# Designing a nanobody against a Devosia DUF86 protein

The target was a DUF86 domain-containing protein from Devosia, possibly a single domain of it: MSDERIASHLDAIYDAASGAPEIIEHLSKAEFLTNRTAKLAAVMTLVIIGEAAARILQQHPEYAASHPEIPWPNIRSMRNRGAHGYDDLNFETVWDTVTNDLPVLAAQTKLLLGEFGGPLPPQIGS

The starting nanobody, numbered sequentially rather than by an antibody scheme, was: DVQLVESGGGLVQPGGSLRLSCAASESSSNIGNIAWYRQGPGEQRELVAVILVLGFIKYADSVKGRFTISRDNAKNMVYLLMSNLRPEDTAVYYCNRFGGGPWGQGTQVTVSS

The two are predicted to dock like this:
Amino acid sequence: MSDERIASHLDAIYDAASGAPEIIEHLSKAEFLTNRTAKLAAVMTLVIIGEAAARILQQHPEYAASHPEIPWPNIRSMRNRGAHGYDDLNFETVWDTVTNDLPVLAAQTKLLLGEFGGPLPPQIGS
Amino acid sequence: DVQLVESGGGLVQPGGSLRLSCAASESSSNIGNIAWYRQGPGEQRELVAVILVLGFIKYADSVKGRFTISRDNAKNMVYLLMSNLRPEDTAVYYCNRFGGGPWGQGTQVTVSS
């Protein structure tokens, strides 16, 4: 069912975007810009997210069109950051994306995932 | 620290439109995540709209449906299209990096008949 495939791609985006803060945990921007391991992990996270968005745009373009609050083409383009050489990457832009855009993307993706499963049932004791 | 320069303000009648521009003063500097603010006479500076690098957007309730923030990454520019302007939109408008940075001179928008 196409809903299951859309939800699978959204889950990949959510998992990667929601986990991104751990990459930069306890780093300032200046420290990030000199931390090769964190920079490489951040780029790979963006590539994973971009690939999942690319699959949604390719396989489910009507779904992407129905959710313009998510900038699908810009997110898809992050897939290409892994193909650039290290010196060609703008890590200040990577920092801005990880620290600001990804938390918003995670929140928006979580809302979209709720549409496939509906509201969560009340937890026992709540 | 990226210094930003605002432009595009002016005098306009109620119901009219203006487009403000936000650019880095140094052409090689990435503009980043941008917020528009405004400050009316005797008022505190207030957030109007935010646009992030990927294009996520948030508006203040007072401008939703009338203002449109956008960015052109190829030109390293952010814009604020203001439509259906009202006298209460009269203010000095500033763009700044979301999260902070040096303030520019701003651009005056005056809405009066």
């Amino acid at each position: 069912m196409s809903d299951e495939r859309i939800a699978s791609h959204l889950d990949a985006i959510y998992d990667a975007a929601s986990g991104a803060p751990e990459i930069i945990e306890h780093l300032s921007k200046a420290e990030f810009l000199t931390n090769r391991t964190a920079k490489l992990a951040a780029v790979m996270t963006l590539v994973i997210i971009g690939e999942a968005a690319a699959r949604i745009l390719q396989q489910h373009p009507e779904y992407a069109a129905s959710h313009p609050e998510i900038p699908w083409p810009n997110i898809r383009s992050m897939r290409n950051r892994g193909a650039h050489g290290y010196d060609d990457l703008n890590f200040e832009t990577v920092w801005d994306t990880v620290t600001n855009d990804l938390p918003v993307l995670a929140a928006q993706t979580k809302l979209l995932l709720g549409e496939f499963g509906g509201p969560l049932p009340p937890q026992i004791g709540s | 620290d990226v210094q930003l320069v605002e432009s595009g303000g002016g005098l306009v009648q109620p119901g009219g439109s203006l487009r403000l521009s936000c650019a880095a003063s140094e052409s090689s500097s990435n503009i980043g995540n941008i917020a528009w603010y405004r400050q009316g006479p005797g008022e505190q500076r207030e957030l109007v709209a935010v646009i992030l690098v990927l294009g996520f957007i948030k508006y203040a309730d007072s401008v939703k449906g009338r203002f449109t923030i956008s960015r052109d990454n190829a030109k390293n520019m952010v814009y604020l299209l203001m439509s259906n302007l009202r006298p209460e939109d009269t203010a000095v408008y500033y763009c700044n990096r979301f999260g902070g940075g040096p303030w520019g001179q701003g651009t005056q928008v005056t809405v009066s008949s």

Every structure and binding outcome here was predicted by computer, and none was measured.

## The CDR2 loop and target Asp101

The first variant changed the binder's valine 53 to serine, and predicted affinity fell. Val53 had hydrogen-bonded to target Asp101 through its backbone, which serine could also do, so that contact did not explain the loss. The variant's placement was uncertain, but valine's branched side chain may have helped shape the loop.

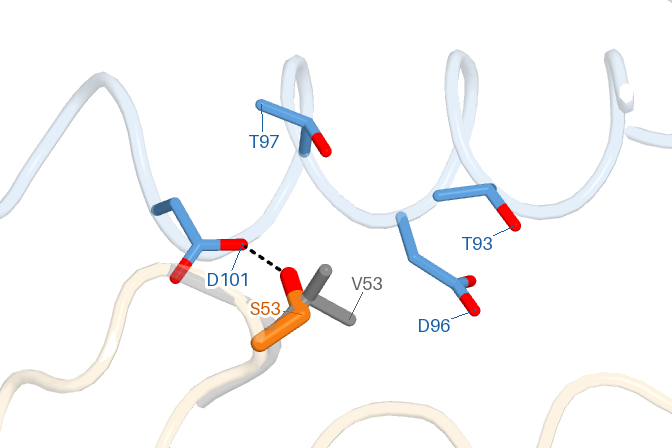
Valine 53 to serine near target Thr93, Asp96, Thr97 and Asp101, with the old side chain gray, the new one orange and target residues blue. In every panel, a dashed line is a polar contact in that particular model; the description keeps to bonds found in a majority of the models.

Next to the starting design, a variant with asparagine 33 to glutamate, leucine 52 to valine and arginine 97 to proline was predicted to bind far worse. The binder's Asn33 had rested against target Asn100, Leu52 against target Asn100 and Asp101, and Arg97 had formed a salt bridge with target Asp96. No reliable arrangement emerged, and the added acid, shorter side chain and rigid proline were all plausible culprits.

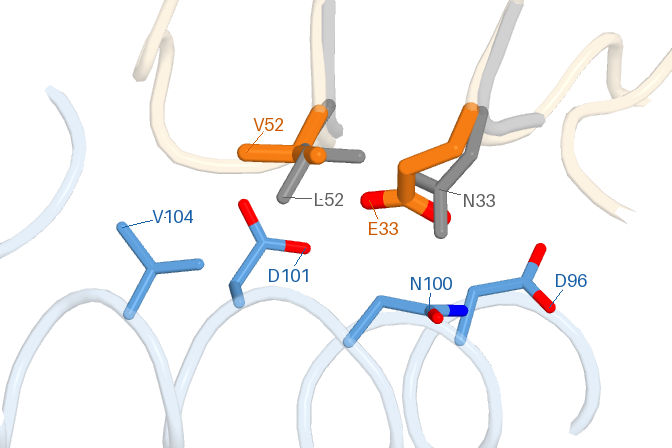
Asparagine 33 to glutamate and leucine 52 to valine, overlaid on the earlier pose near target Asp96, Asn100 and Asp101.

Glycine 55 to glutamate came out far behind the starting design in the predictions. The binder's Gly55 had only grazed target Pro71 and Asp101, and the variant could not be placed with confidence. Glycine allows backbone turns that other residues resist, so the loop may have needed it. A negative charge near Asp101 could have added to the trouble.

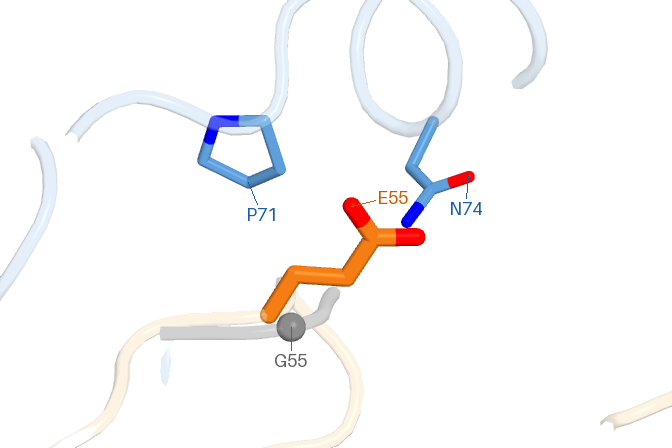
Glycine 55 to glutamate, overlaid on the earlier pose beside target Pro71 and Asn74.

Combining leucine 54 to alanine with phenylalanine 56 to leucine sharply reduced predicted binding. The binder's Leu54 had nestled against target Asn74, Met78, Thr97 and Asp101, with backbone hydrogen bonds to Asn74 and Asp101. Its Phe56 had covered target Pro71, Val104 and Leu105. Shrinking both probably gave up buried nonpolar surface, though the model found no trustworthy complex to show it.

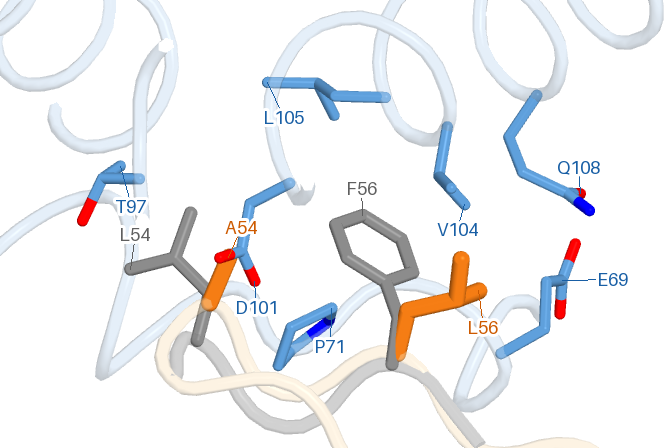
Leucine 54 to alanine and phenylalanine 56 to leucine, overlaid on the earlier pose near target Pro71, Thr97, Val104 and Leu105.

## The helix face at target Asn100 and Val104

By the model's reckoning, asparagine 33 to phenylalanine plus leucine 52 to phenylalanine made a weaker binder than the starting design. Both original side chains had leaned on target Asn100. Aromatic rings may have fitted this polar stretch of helix poorly, but their positions were too doubtful to say.

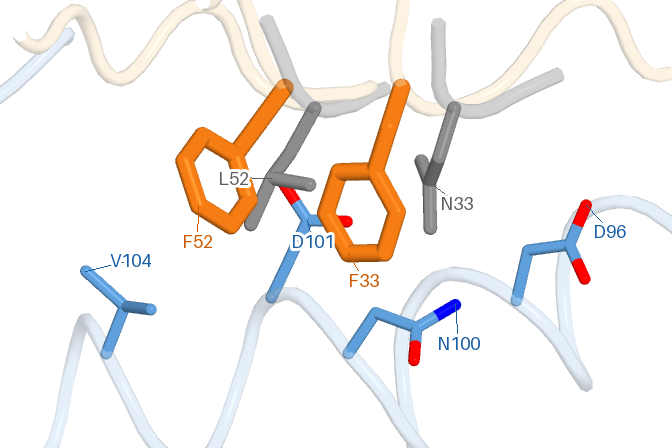
Asparagine 33 and leucine 52 each changed to phenylalanine, near target Asp96, Asn100, Asp101 and Val104.

Once leucine 52 to tryptophan, glycine 55 to serine and phenylalanine 56 to valine were in the sequence, computed affinity was much lower, with no dependable pose. This variant added bulk beside target Asn100, stiffened the loop and removed the ring over target Pro71. Any of these could have spoiled the fit.

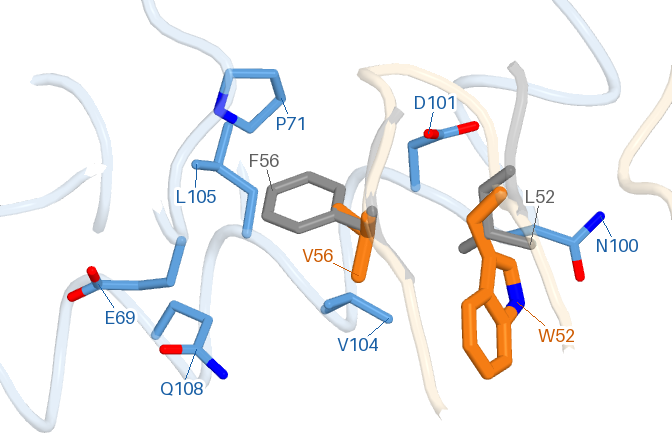
Leucine 52 to tryptophan and phenylalanine 56 to valine, overlaid on the earlier pose near target Pro71, Asn100 and Val104.

Compared with the starting design, leucine 52 to arginine with phenylalanine 56 to valine was also predicted to bind far worse. Arginine could in principle have paired with target Asp101, where Leu52 had rested, but no credible pose supported that. Valine probably covered less of the target's nonpolar patch than Phe56 had.

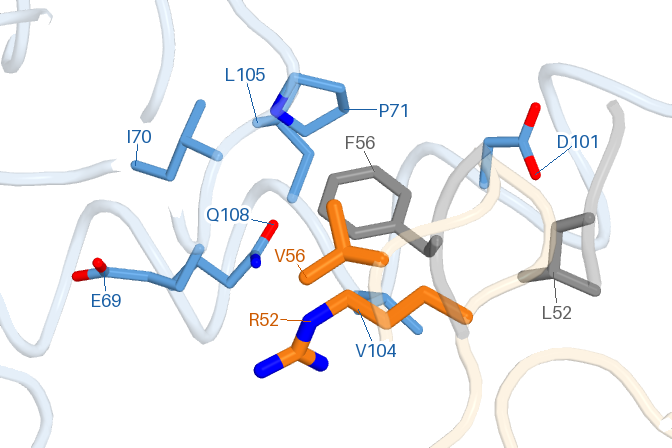
Leucine 52 to arginine and phenylalanine 56 to valine, near target Pro71, Asp101, Val104 and Leu105.

A variant carrying asparagine 33 to isoleucine, glycine 55 to glutamine and phenylalanine 56 to leucine finished behind the starting design in the modelling. It traded away a polar neighbor of target Asn100, the loop's glycine and the ring on target Val104. Its geometry was unresolved, and the contacts did not explain why it suffered less than the other variants at position 55.

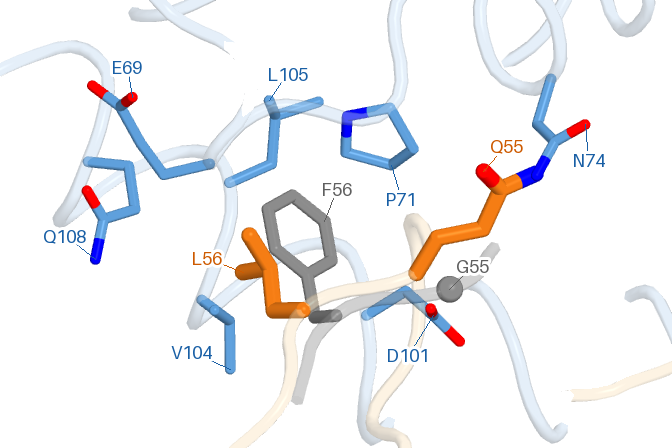
Glycine 55 to glutamine and phenylalanine 56 to leucine, overlaid on the earlier pose near target Pro71, Asn74 and Val104.

Together, asparagine 33 to aspartate, leucine 54 to phenylalanine and phenylalanine 56 to leucine greatly reduced expected binding. Swapping the two CDR2 side chains preserved their combined greasiness, but perhaps not their fit against target Met78 and Pro71. The new aspartate might also have been repelled by target Asp96. The predicted complex was too uncertain to separate these effects.

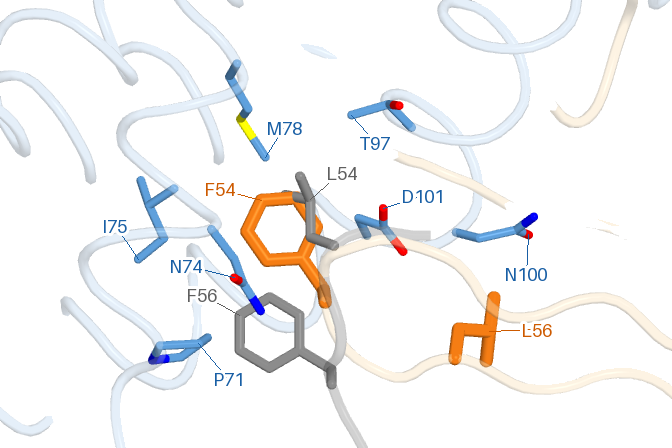
Leucine 54 to phenylalanine and phenylalanine 56 to leucine, near target Pro71, Asn74, Met78 and Thr97.

## Around target Pro71, Met78 and Asp101

In the model's estimate, phenylalanine 56 to asparagine alone made a much weaker binder than the starting design. Target Pro71, Val104 and Leu105 had offered the ring a hydrocarbon surface, which a small polar amide would cover poorly. The variant found no convincing position, and as a lone mutation it gave direct evidence that Phe56 mattered.

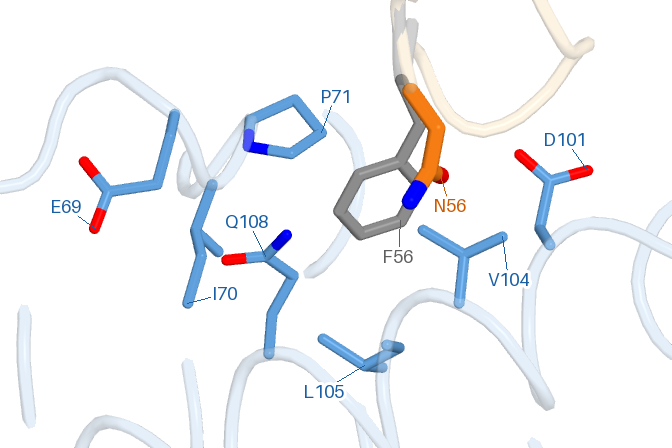
Phenylalanine 56 to asparagine, overlaid on the earlier pose near target Pro71, Val104 and Leu105.

With asparagine 33 to tyrosine, leucine 52 to histidine and leucine 54 to serine in place, predicted affinity dropped steeply. Rings replaced both binder residues that had leaned on target Asn100, while serine lacked leucine's reach toward target Met78. With the docking in doubt, no single mutation could be blamed.

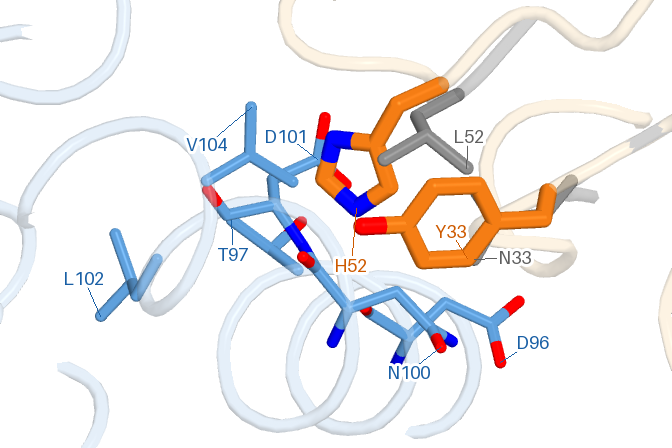
Asparagine 33 to tyrosine and leucine 52 to histidine, overlaid on the earlier pose near target Asp96, Asn100 and Asp101.

Set against the starting design, leucine 52 to histidine by itself was predicted to bind worse, again without a firm pose. Although target Asn100 and Asp101 are polar, Leu52 had simply packed against them, so its shape may have counted for more than histidine's ability to hydrogen-bond. The milder loss suggested that the previous variant's other mutations had added harm.

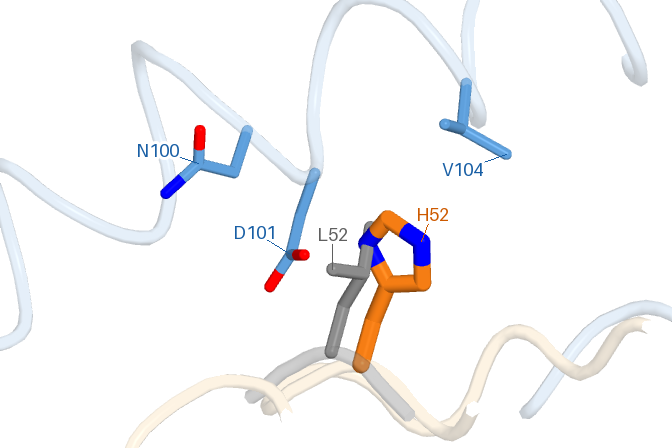
Leucine 52 to histidine beside target Asn100, Asp101 and Val104.

Leucine 54 to serine paired with phenylalanine 98 to histidine landed far behind the starting design in the predictions. The binder's Phe98 had only brushed target Asn100, whereas Leu54 had sat snugly against target Met78 and Thr97. That made the serine the likelier cause, though it was never tried alone and the variant's placement was unreliable.

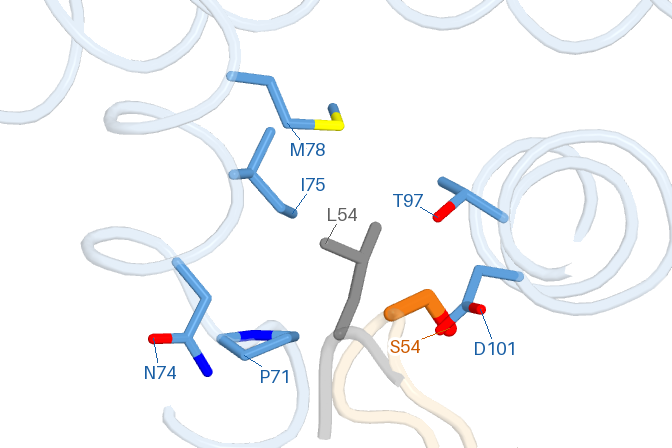
Leucine 54 to serine, overlaid on the earlier pose near target Asn74, Met78, Thr97 and Asp101.

Leucine 52 to isoleucine together with phenylalanine 56 to tyrosine cut modelled binding heavily and left the complex ill-defined. Both mutations were conservative, but isoleucine branches closer to the backbone, and tyrosine would have brought a hydroxyl toward the nonpolar patch at target Pro71 and Leu105. At least one of these positions seemed to need a close match in shape.

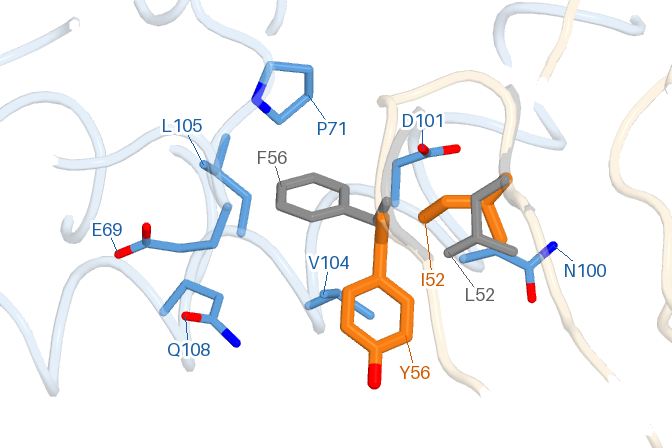
Leucine 52 to isoleucine and phenylalanine 56 to tyrosine, overlaid on the earlier pose near target Pro71, Asn100 and Leu105.

As the model judged it, glycine 55 to proline gave a far weaker binder than the starting design, with no settled pose. Proline locks the backbone and lacks an amide hydrogen, so it may have distorted the loop that bonded to target Asn74 and Asp101. Since glutamate alone had also fared badly here, the loop probably relied on glycine's flexibility or small size.

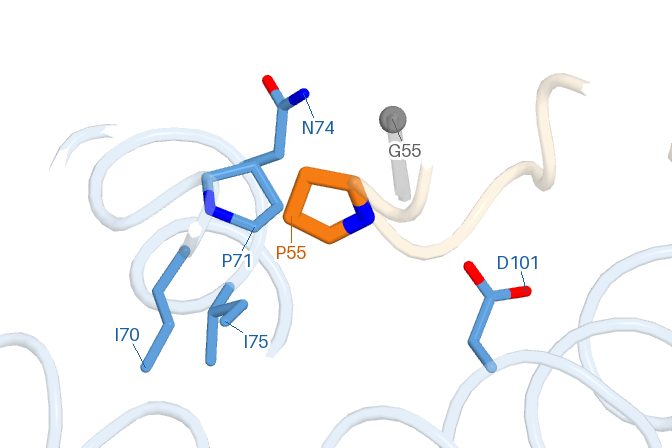
Glycine 55 to proline, overlaid on the earlier pose near target Pro71, Asn74 and Asp101.

## CDR1, CDR3 and target Asp96

Once glycine 32 to leucine was in the sequence, predicted affinity was much higher, and this variant became the best design so far. The binder's Gly32 had scarcely reached target Asp96, but Leu32 packed against target Glu92, whose side chain offers a hydrocarbon stem below its charge.

The rest of CDR1 engaged too. The binder's Asn30 met target Asn90, while its Ile31 and Asn33 gained backbone hydrogen bonds to target Thr93 and Asp96, respectively. The leucine probably helped seat the whole loop against the helix.

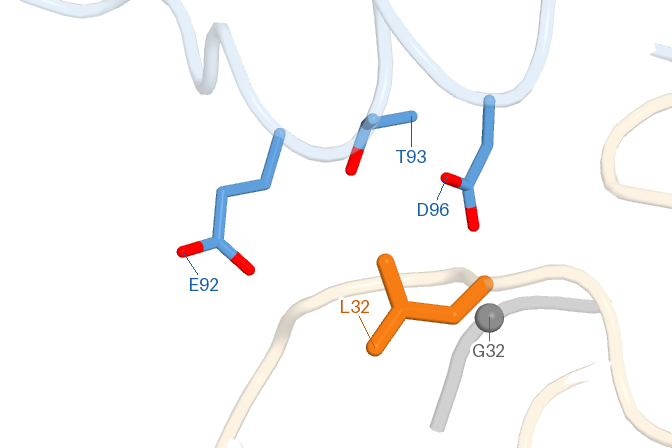
Glycine 32 to leucine beside target Glu92, Thr93 and Asp96.

Next to that Leu32 design, a variant adding asparagine 33 to serine, phenylalanine 98 to tyrosine and glycine 100 to aspartate was predicted to bind better, and all three were kept. Ser33 retained the backbone hydrogen bond and packing with target Asp96, plus a hydrogen bond to target Asn100. It gave up Asn33's packing on Asn100 and its bond to the backbone of Asp96.

Tyr98 now rested on target Asn100, which Phe98 had only skimmed, while the binder's Asp100 made no lasting contact. Elsewhere, the binder's Val53 gained packing on target Asp96, and its Arg97 bonded to the backbone of target Glu92. The smaller serine may have allowed a closer approach, but no mutation could be credited individually.

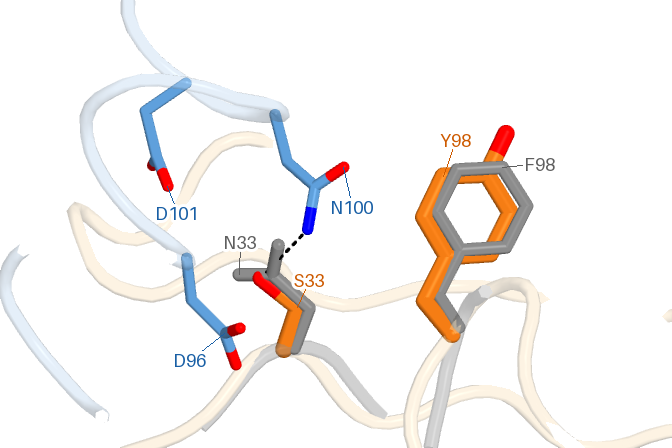
Asparagine 33 to serine and phenylalanine 98 to tyrosine, near target Asp96, Asn100 and Asp101.

Arginine 97 to valine with glycine 99 to lysine came out ahead of the best design so far in the predictions, and both were carried forward. The binder's Arg97 had made salt bridges with target Glu92 and Asp96 and bonded to the Glu92 backbone, but it had also pressed against the positively charged target Lys29. Val97 made no steady contact, and Lys99, where glycine had made none, only brushed target Asn100.

The binder's Ser33 meanwhile switched its hydrogen bond from target Asn100 to Asp96. Relief of the repulsion with Lys29 may have outweighed the lost salt bridges, although the two mutations were not tried separately.

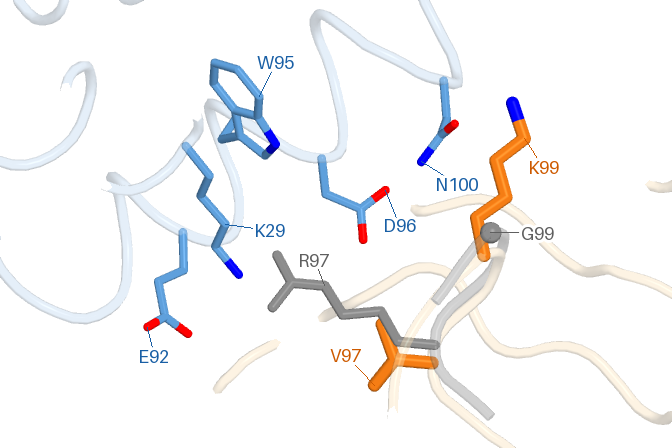
Arginine 97 to valine and glycine 99 to lysine, near target Lys29, Glu92, Asp96 and Asn100.

## The whole interface

This last variant was the best overall, with a confidently modelled interface and far better predicted binding than the start. It carried Leu32, Ser33, Val97, Tyr98, Lys99 and Asp100: DVQLVESGGGLVQPGGSLRLSCAASESSSNILSIAWYRQGPGEQRELVAVILVLGFIKYADSVKGRFTISRDNAKNMVYLLMSNLRPEDTAVYYCNVYKDGPWGQGTQVTVSS

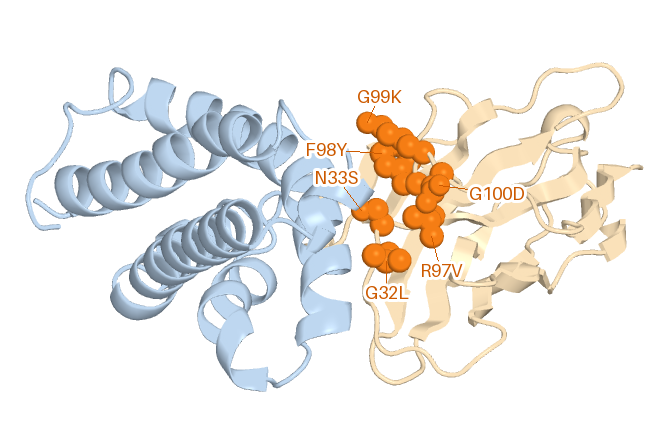
The final complex, with the target pale blue, the binder pale orange and side chains that differ from the start as orange spheres.

The predictions favored leaving CDR2 intact on this largely helical site. That meant binder Leu52 against target Asn100 and Asp101, Val53 against target Thr93 and Asp96, and a flexible Gly55. Two nonpolar side chains appeared to anchor the loop: Leu54 against target Ile75, Met78 and Thr97, and Phe56 over target Pro71, Val104 and Leu105. Backbone hydrogen bonds to target Asn74 and Asp101 completed the fit.

In CDR1, they favored a leucine at 32 lying against target Glu92 and Asp96, the clearest single gain, with the Ile31 backbone bonded to target Thr93. A small hydrogen-bonding serine at 33 and a tyrosine at 98, resting on target Asn100, were supported only in combination.

The predictions argued against replacing any of binder residues 52 to 56, especially with a polar side chain at 56 or with glutamate or proline at 55. More tentatively, they discouraged bulky or acidic residues at 33 and a positive charge at 97, beside target Lys29.